User: The site on the Clp protease adaptor ClpS combines a hydrophobic patch, exposed loop backbone and acidic side chains. How can a nanobody cover the greasy surface while satisfying the polar groups around it?

Target: MQQTEEITSPVDIDTTTSGFTLILFNDAHHEFDEVINQVMLATGYGYDKAESITLEAHNKGRAAVIAGELDKCLSVQSVLEEIALRTSIEVNA

Starting nanobody: QVQLQESGGGLVQPGGSLRLSCSASGSDFRFNVMGWYRQALGKQRELVANIFRSGRPNYIDSVKGRFTISRDNAKNMVYLQMNSLKPEDTAVYFCNAIHMLGFDPGNDEEYWGQGTQVTVSS

The predicted pose of the binder on its target:
Amino acid sequence: MQQTEEITSPVDIDTTTSGFTLILFNDAHHEFDEVINQVMLATGYGYDKAESITLEAHNKGRAAVIAGELDKCLSVQSVLEEIALRTSIEVNA
Amino acid sequence: QVQLQESGGGLVQPGGSLRLSCSASGSDFRFNVMGWYRQALGKQRELVANIFRSGRPNYIDSVKGRFTISRDNAKNMVYLQMNSLKPEDTAVYFCNAIHMLGFDPGNDEEYWGQGTQVTVSS
Repeated sequence: MQQTEEITSPVDIDTTTSGFTLILFNDAHHEFDEVINQVMLATGYGYDKAESITLEAHNKGRAAVIAGELDKCLSVQSVLEEIALRTSIEVNA
Repeated sequence: QVQLQESGGGLVQPGGSLRLSCSASGSDFRFNVMGWYRQALGKQRELVANIFRSGRPNYIDSVKGRFTISRDNAKNMVYLQMNSLKPEDTAVYFCNAIHMLGFDPGNDEEYWGQGTQVTVSS
């Protein structure tokens, strides 16, 4: 029996005060824990925040990683893509 | 073979407390999510609380402030401290654990215990 299970990662990435948001997408070929480690490396976040972002992308297909200036988003994106993770940078309104 | 075993259920008066424990055996990995569900007679099983490997907990509204979930990652154990128990908390409580192997839900491994009865009656 499949139960509806709420596995939530309520990581609050504030997209209302910045120009850009970096998005991470899930995929079928990375190991879960290697993604956590790469998010930590790319952002400098602690394990719990990186875990929450990774859980959200795993569960919902995508998660916001960081919001801010374009240079910061590009820097973080570069590190995530070192292991071929799929990302995009979206312009905030 | 992964097995989840609950303990700590029983009969308690309203306002009382119980502490549920769940141990996982047969695994050499730490579960990404562990938690507790409950099923009252004639009702659907519902989430009560879960907790991430980091220790970040989540609760349904009806138990916030009364129940506390915790886990011991080294021992693959999860606990539910239930305080201020009410008759409506009467249910079978099931331990649940999820092992996430990949970066998508298609490879998740979900495990359930057999359940432990909690009865709150005056």

Reply: The starting design sets CDR3 against the hydrophobic patch and CDR2 against a helix bearing acidic residues. All structures and binding outcomes here are a model's predictions, with no experimental measurement behind them. Numbering is sequential along each chain, without an antibody scheme, and the parent sequence means the best design so far.

User: What do N32W, F52Y, S54R and F103N do together?

Reply: The model finds this variant far less likely to bind. In the parent sequence, Phe103 of CDR3 nestles among target residues including Leu24, Phe25, Val35 and Leu85. Polar asparagine probably suits that pocket poorly, but no reliable pose emerges, and the other mutations may contribute.

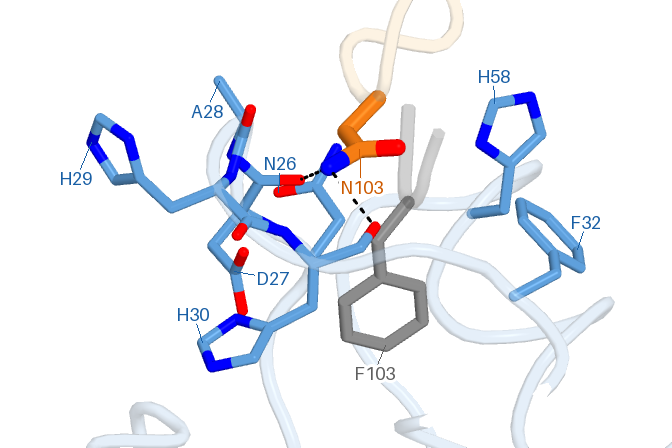
F103N, with the old side chain gray, the new one orange and target residues, including Asp27, His30 and Phe32, blue. The close-ups each come from a single predicted structure, whose polar contacts are dashed; the text follows the consensus of the predictions, so the two can differ.

User: And I98K, in CDR3?

Reply: Predicted binding becomes far less likely. Binder Ile98 rests against target Ile7, and a charge may be unwelcome at that nonpolar contact, though the lysine's placement is uncertain.

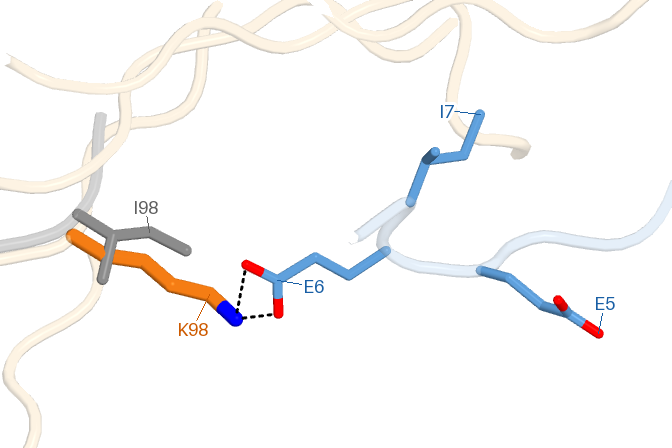
I98K beside target Glu5, Glu6 and Ile7.

User: What about F103W?

Reply: It is far less likely to bind, by the model, which cannot dock it convincingly. Tryptophan is still aromatic, so its larger ring may simply not fit the pocket.

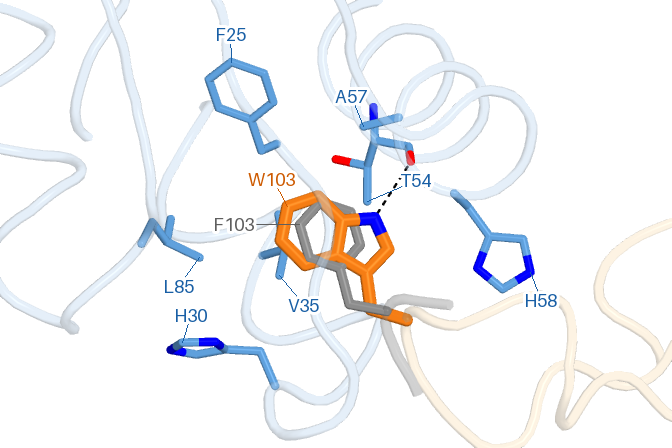
F103W with target Phe25, Val35 and Leu85.

User: How do N50R, G102D, F103N and P105L fare?

Reply: The computed chance of binding falls sharply. The binder gives up both the Phe103 ring and Pro105, which lies against target His58. With no trustworthy pose, the causes remain entangled.

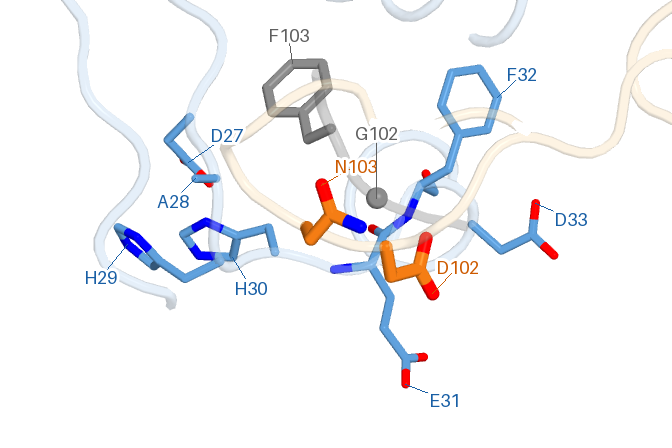
F103N and G102D, laid onto the earlier pose, near target His30, Glu31 and Phe32.

User: S54R with F103I?

Reply: This pair is predicted to be much less likely to bind. Binder Ser54 in CDR2 hydrogen-bonds to target Glu51. Arginine might crowd that spot, and isoleucine might fill the pocket poorly, but the new geometry is unresolved.

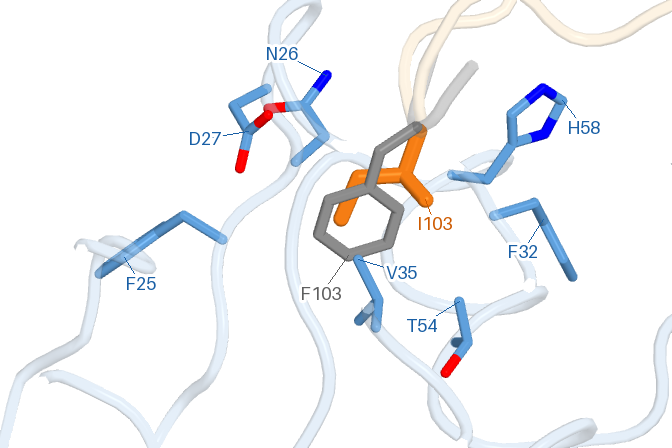
F103I with target Phe25, Val35 and Thr54.

User: What happens with N32F and F103L?

Reply: The model makes binding far less likely and settles on no pose. Binder Asn32 in CDR1 only grazes target Phe32, Asp33 and Glu51. Added bulk there, or losing the flat ring at 103, could be responsible.

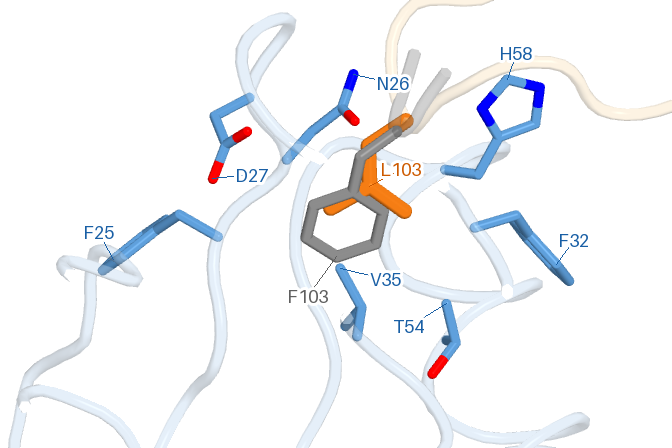
F103L with target Phe25, Phe32 and Val35.

User: And L101Y with P105H?

Reply: They leave the nanobody much less likely to bind, by the model. Binder Leu101 makes a backbone hydrogen bond with target Phe32, while Pro105 meets target His58. Larger rings may disturb this stretch of CDR3, although no dependable structure shows how.

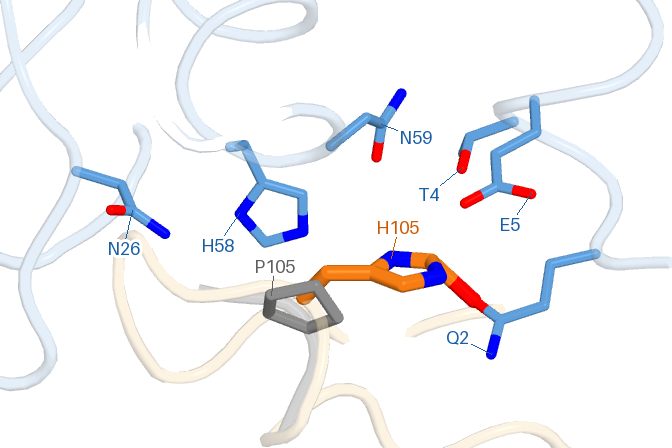
P105H near target Asn26, His58 and Asn59.

User: What of N50Y, R56Y, G102P and D108N?

Reply: Binding is far less likely in the prediction, with no clear pose. Binder Arg56 and Asp108 hydrogen-bond to target Ser52 and His58 respectively. The mutations may disrupt those bonds, and proline may restrict a turn that glycine allows.

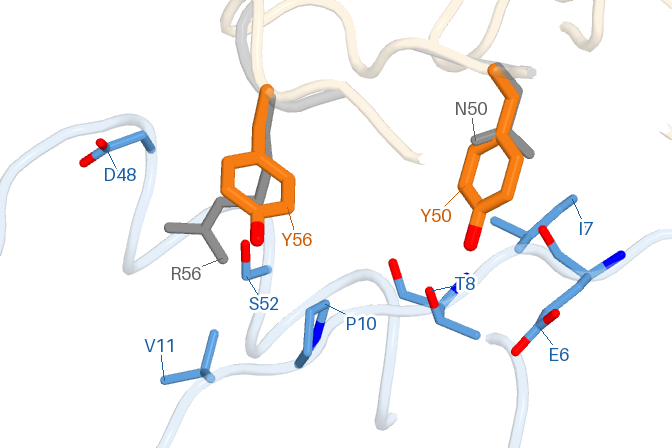
R56Y and N50Y, laid onto the earlier pose, near target Ile7, Asp48 and Ser52.

User: N50L, I98V, L101I and F103L?

Reply: The model rates this variant far less likely to bind and cannot place it reliably. All the new side chains are hydrophobic, suggesting that greasiness cannot substitute for shape.

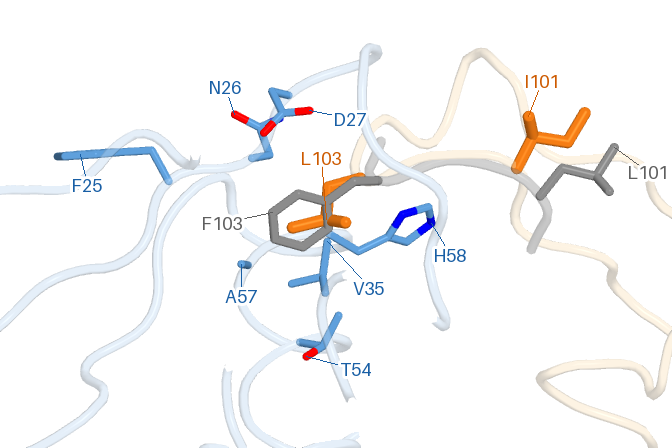
F103L and L101I with target Phe25, Val35 and His58.

User: How about M100L, L101V, F103G and D104E?

Reply: The predicted likelihood of binding drops steeply, and the pose is uncertain. Glycine offers the pocket no side chain. The variant also replaces binder Met100, which covers target Phe32, Leu55 and His58.

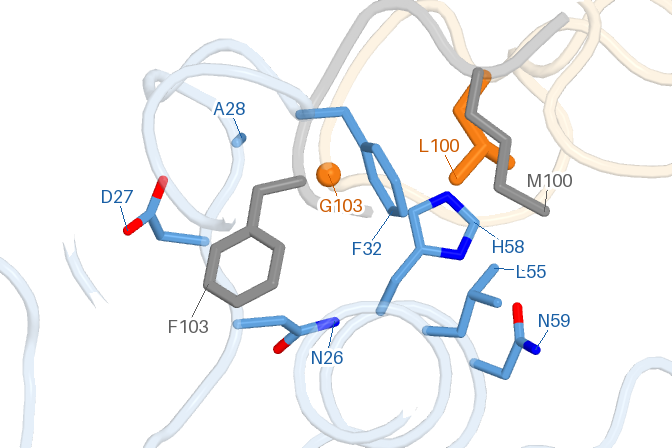
F103G and M100L, laid onto the earlier pose, near target Phe32, Leu55 and His58.

User: And N32V, F52V, P105H and D108L?

Reply: This variant is far less likely to bind, by the model, and has no settled pose. Binder Phe52 leans on target Ser9, Glu51 and Leu55, which valine may not reach. Contacts with target His58 may suffer too. The starting design remains the parent sequence.

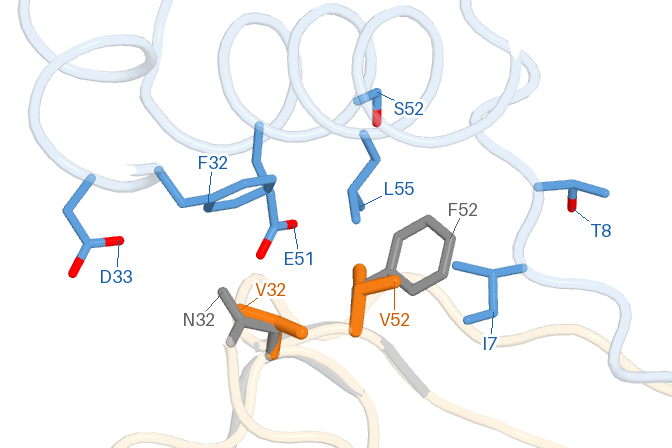
F52V and N32V, laid onto the earlier pose, near target Phe32, Glu51 and Leu55.

User: What does G102K do?

Reply: It makes binding far more likely, by the model, and joins the parent sequence. Like glycine, the lysine only brushes the target loop around Glu31, now also reaching Ala28 and His29. Binder Phe103 takes over packing against target Asp27 from Asp104, and binder Arg56 loses its hydrogen bond. Positive charge may suit this acidic neighborhood, but the contacts do not explain so large a gain.

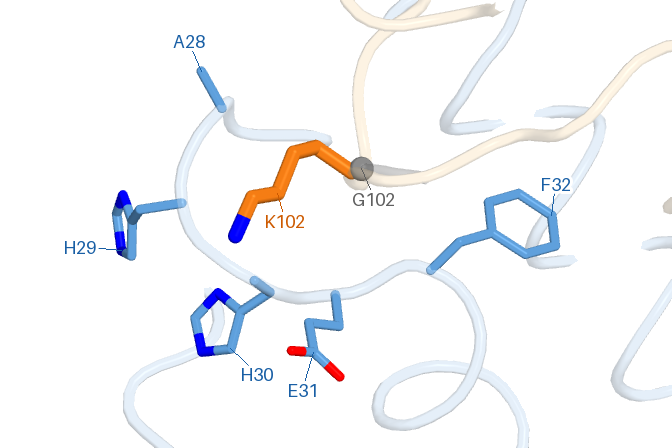
G102K beside target His29, His30 and Glu31.

User: R53K with L101P?

Reply: The model finds the pair more likely to bind, and both carry forward. Binder Lys53 keeps the salt bridge to target Asp33 and the backbone hydrogen bond to Glu51, but loses the bond to Tyr47. Pro101 preserves the backbone bond with target Phe32 and may stiffen CDR3. Binder Arg56 also gains a salt bridge to target Asp48 and regains Ser52. Neither mutation can be credited alone.

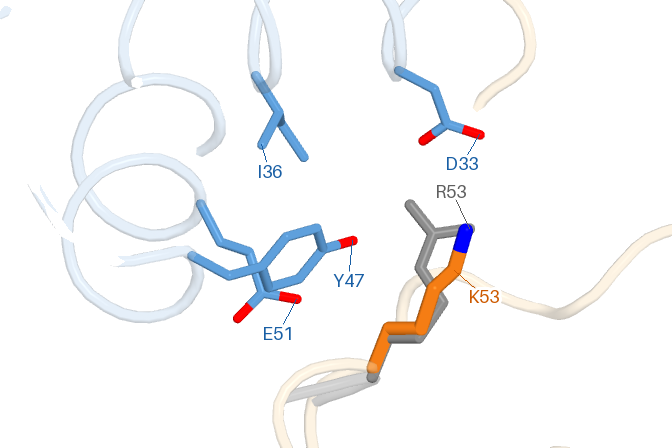
R53K with target Asp33, Tyr47 and Glu51.

User: What about F52Y alone?

Reply: It is about as likely to bind, by the model, so the parent sequence stays. Either ring lies against target Glu51 and Leu55. The hydroxyl adds no hydrogen bond here, and binder Arg56 loses its bond to target Ser52.

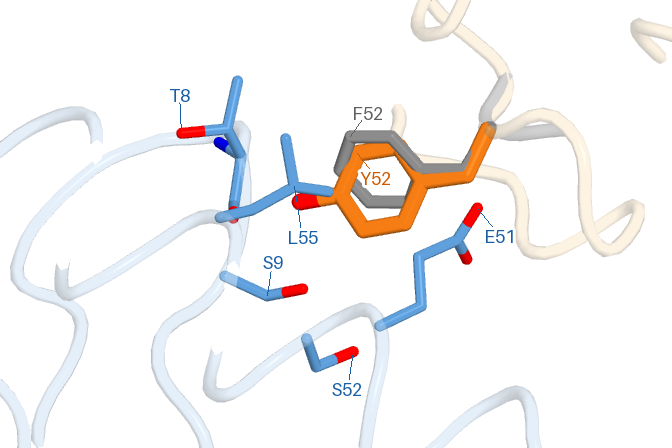
F52Y, with the old binder laid onto the new pose, near target Ser9, Glu51 and Leu55.

User: And K102Q with P105V?

Reply: Predicted binding becomes far less likely. Binder Gln102 gains a backbone hydrogen bond to target His58, and Val105 still touches that histidine, so the contacts leave the drop unexplained. Losing lysine's charge or proline's rigidity could matter.

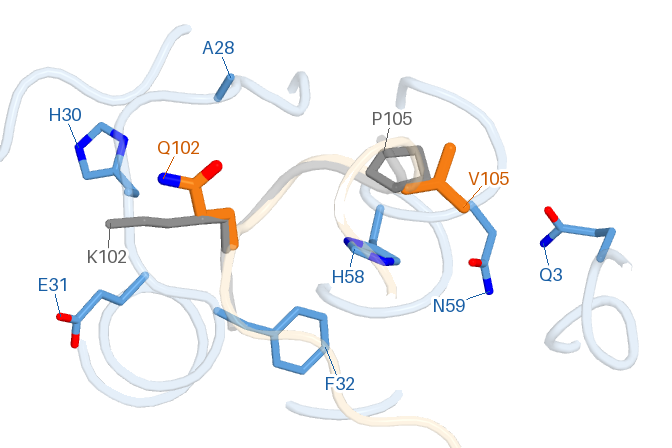
K102Q and P105V, with the old binder laid onto the new pose, near target Glu31 and His58.

User: How do R30N, F52Y, R56I and P57A fare?

Reply: This variant is more likely to bind, by the model, and becomes the parent sequence. Binder Tyr52 now hydrogen-bonds to the backbone of target Ser9, which Ala57 lightly touches. Ile56 trades arginine's polar bonds for packing against target Asp48, and binder position 30 has no persistent contact either way. Since F52Y alone changes little, the gain seems to need at least one companion mutation.

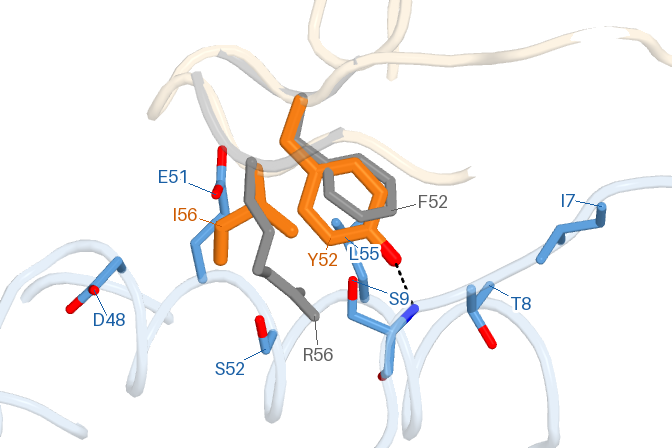
F52Y and R56I, with the old binder laid onto the new pose, near target Ser9, Asp48 and Leu55.

User: What about S54L and P101L?

Reply: The model judges binding much less likely. Binder Leu54 still meets target Tyr47 and Asp48, but the hydrogen bonds from positions 53 and 54 to target Glu51 vanish. Leu101 keeps its backbone bond. The lost bonds are a plausible cause, though a looser CDR3 may contribute.

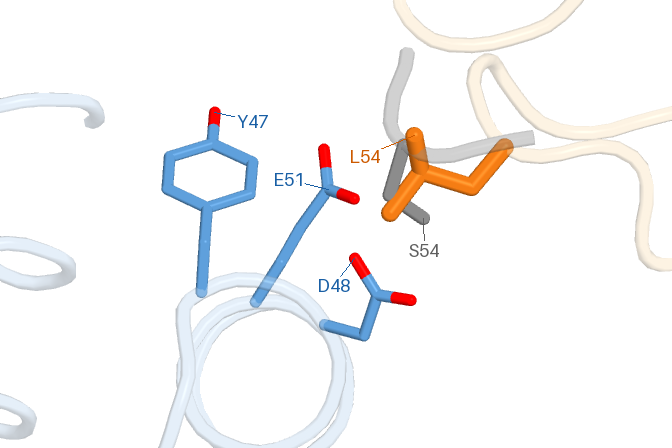
S54L with target Tyr47, Asp48 and Glu51.

User: Which design is best overall?

Reply: The one carrying R30N, F52Y, R53K, R56I, P57A, L101P and G102K. It has a confidently predicted interface and is far more likely to bind than the start, by the model.

Final nanobody: QVQLQESGGGLVQPGGSLRLSCSASGSDFNFNVMGWYRQALGKQRELVANIYKSGIANYIDSVKGRFTISRDNAKNMVYLQMNSLKPEDTAVYFCNAIHMPKFDPGNDEEYWGQGTQVTVSS

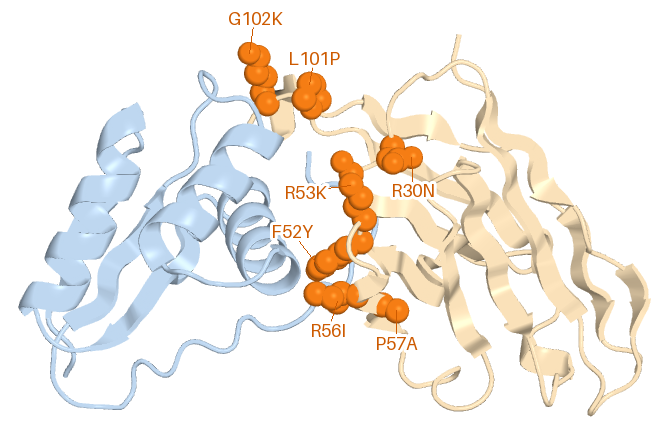
The final complex, with the target pale blue, the binder pale orange and side chains that differ from the start as orange spheres.

User: What does this target want from a binder?

Reply: The predictions favor phenylalanine at binder position 103, filling the hydrophobic pocket while its backbone bonds to target Asp27 and His30. Around it they favor lysine at 102, with Met100 and Pro101 against target Phe32, and Asp104, Pro105 and Asp108 engaging target His58.

In CDR2, the favored design has an aromatic ring at 52 against target Leu55, a basic residue at 53, and a small hydrogen-bonding serine at 54 for target Glu51. Binder Leu47, Asn50, Asn58 and Ile60 hold the target's Glu6 to Ser9 stretch.

The clearest things to avoid are tryptophan at 103 and lysine at 98, each predicted to be very costly alone. Other replacements of Phe103, bulky residues at 54 and changes to Pro105 also look unfavorable, though that evidence comes only from combined mutations.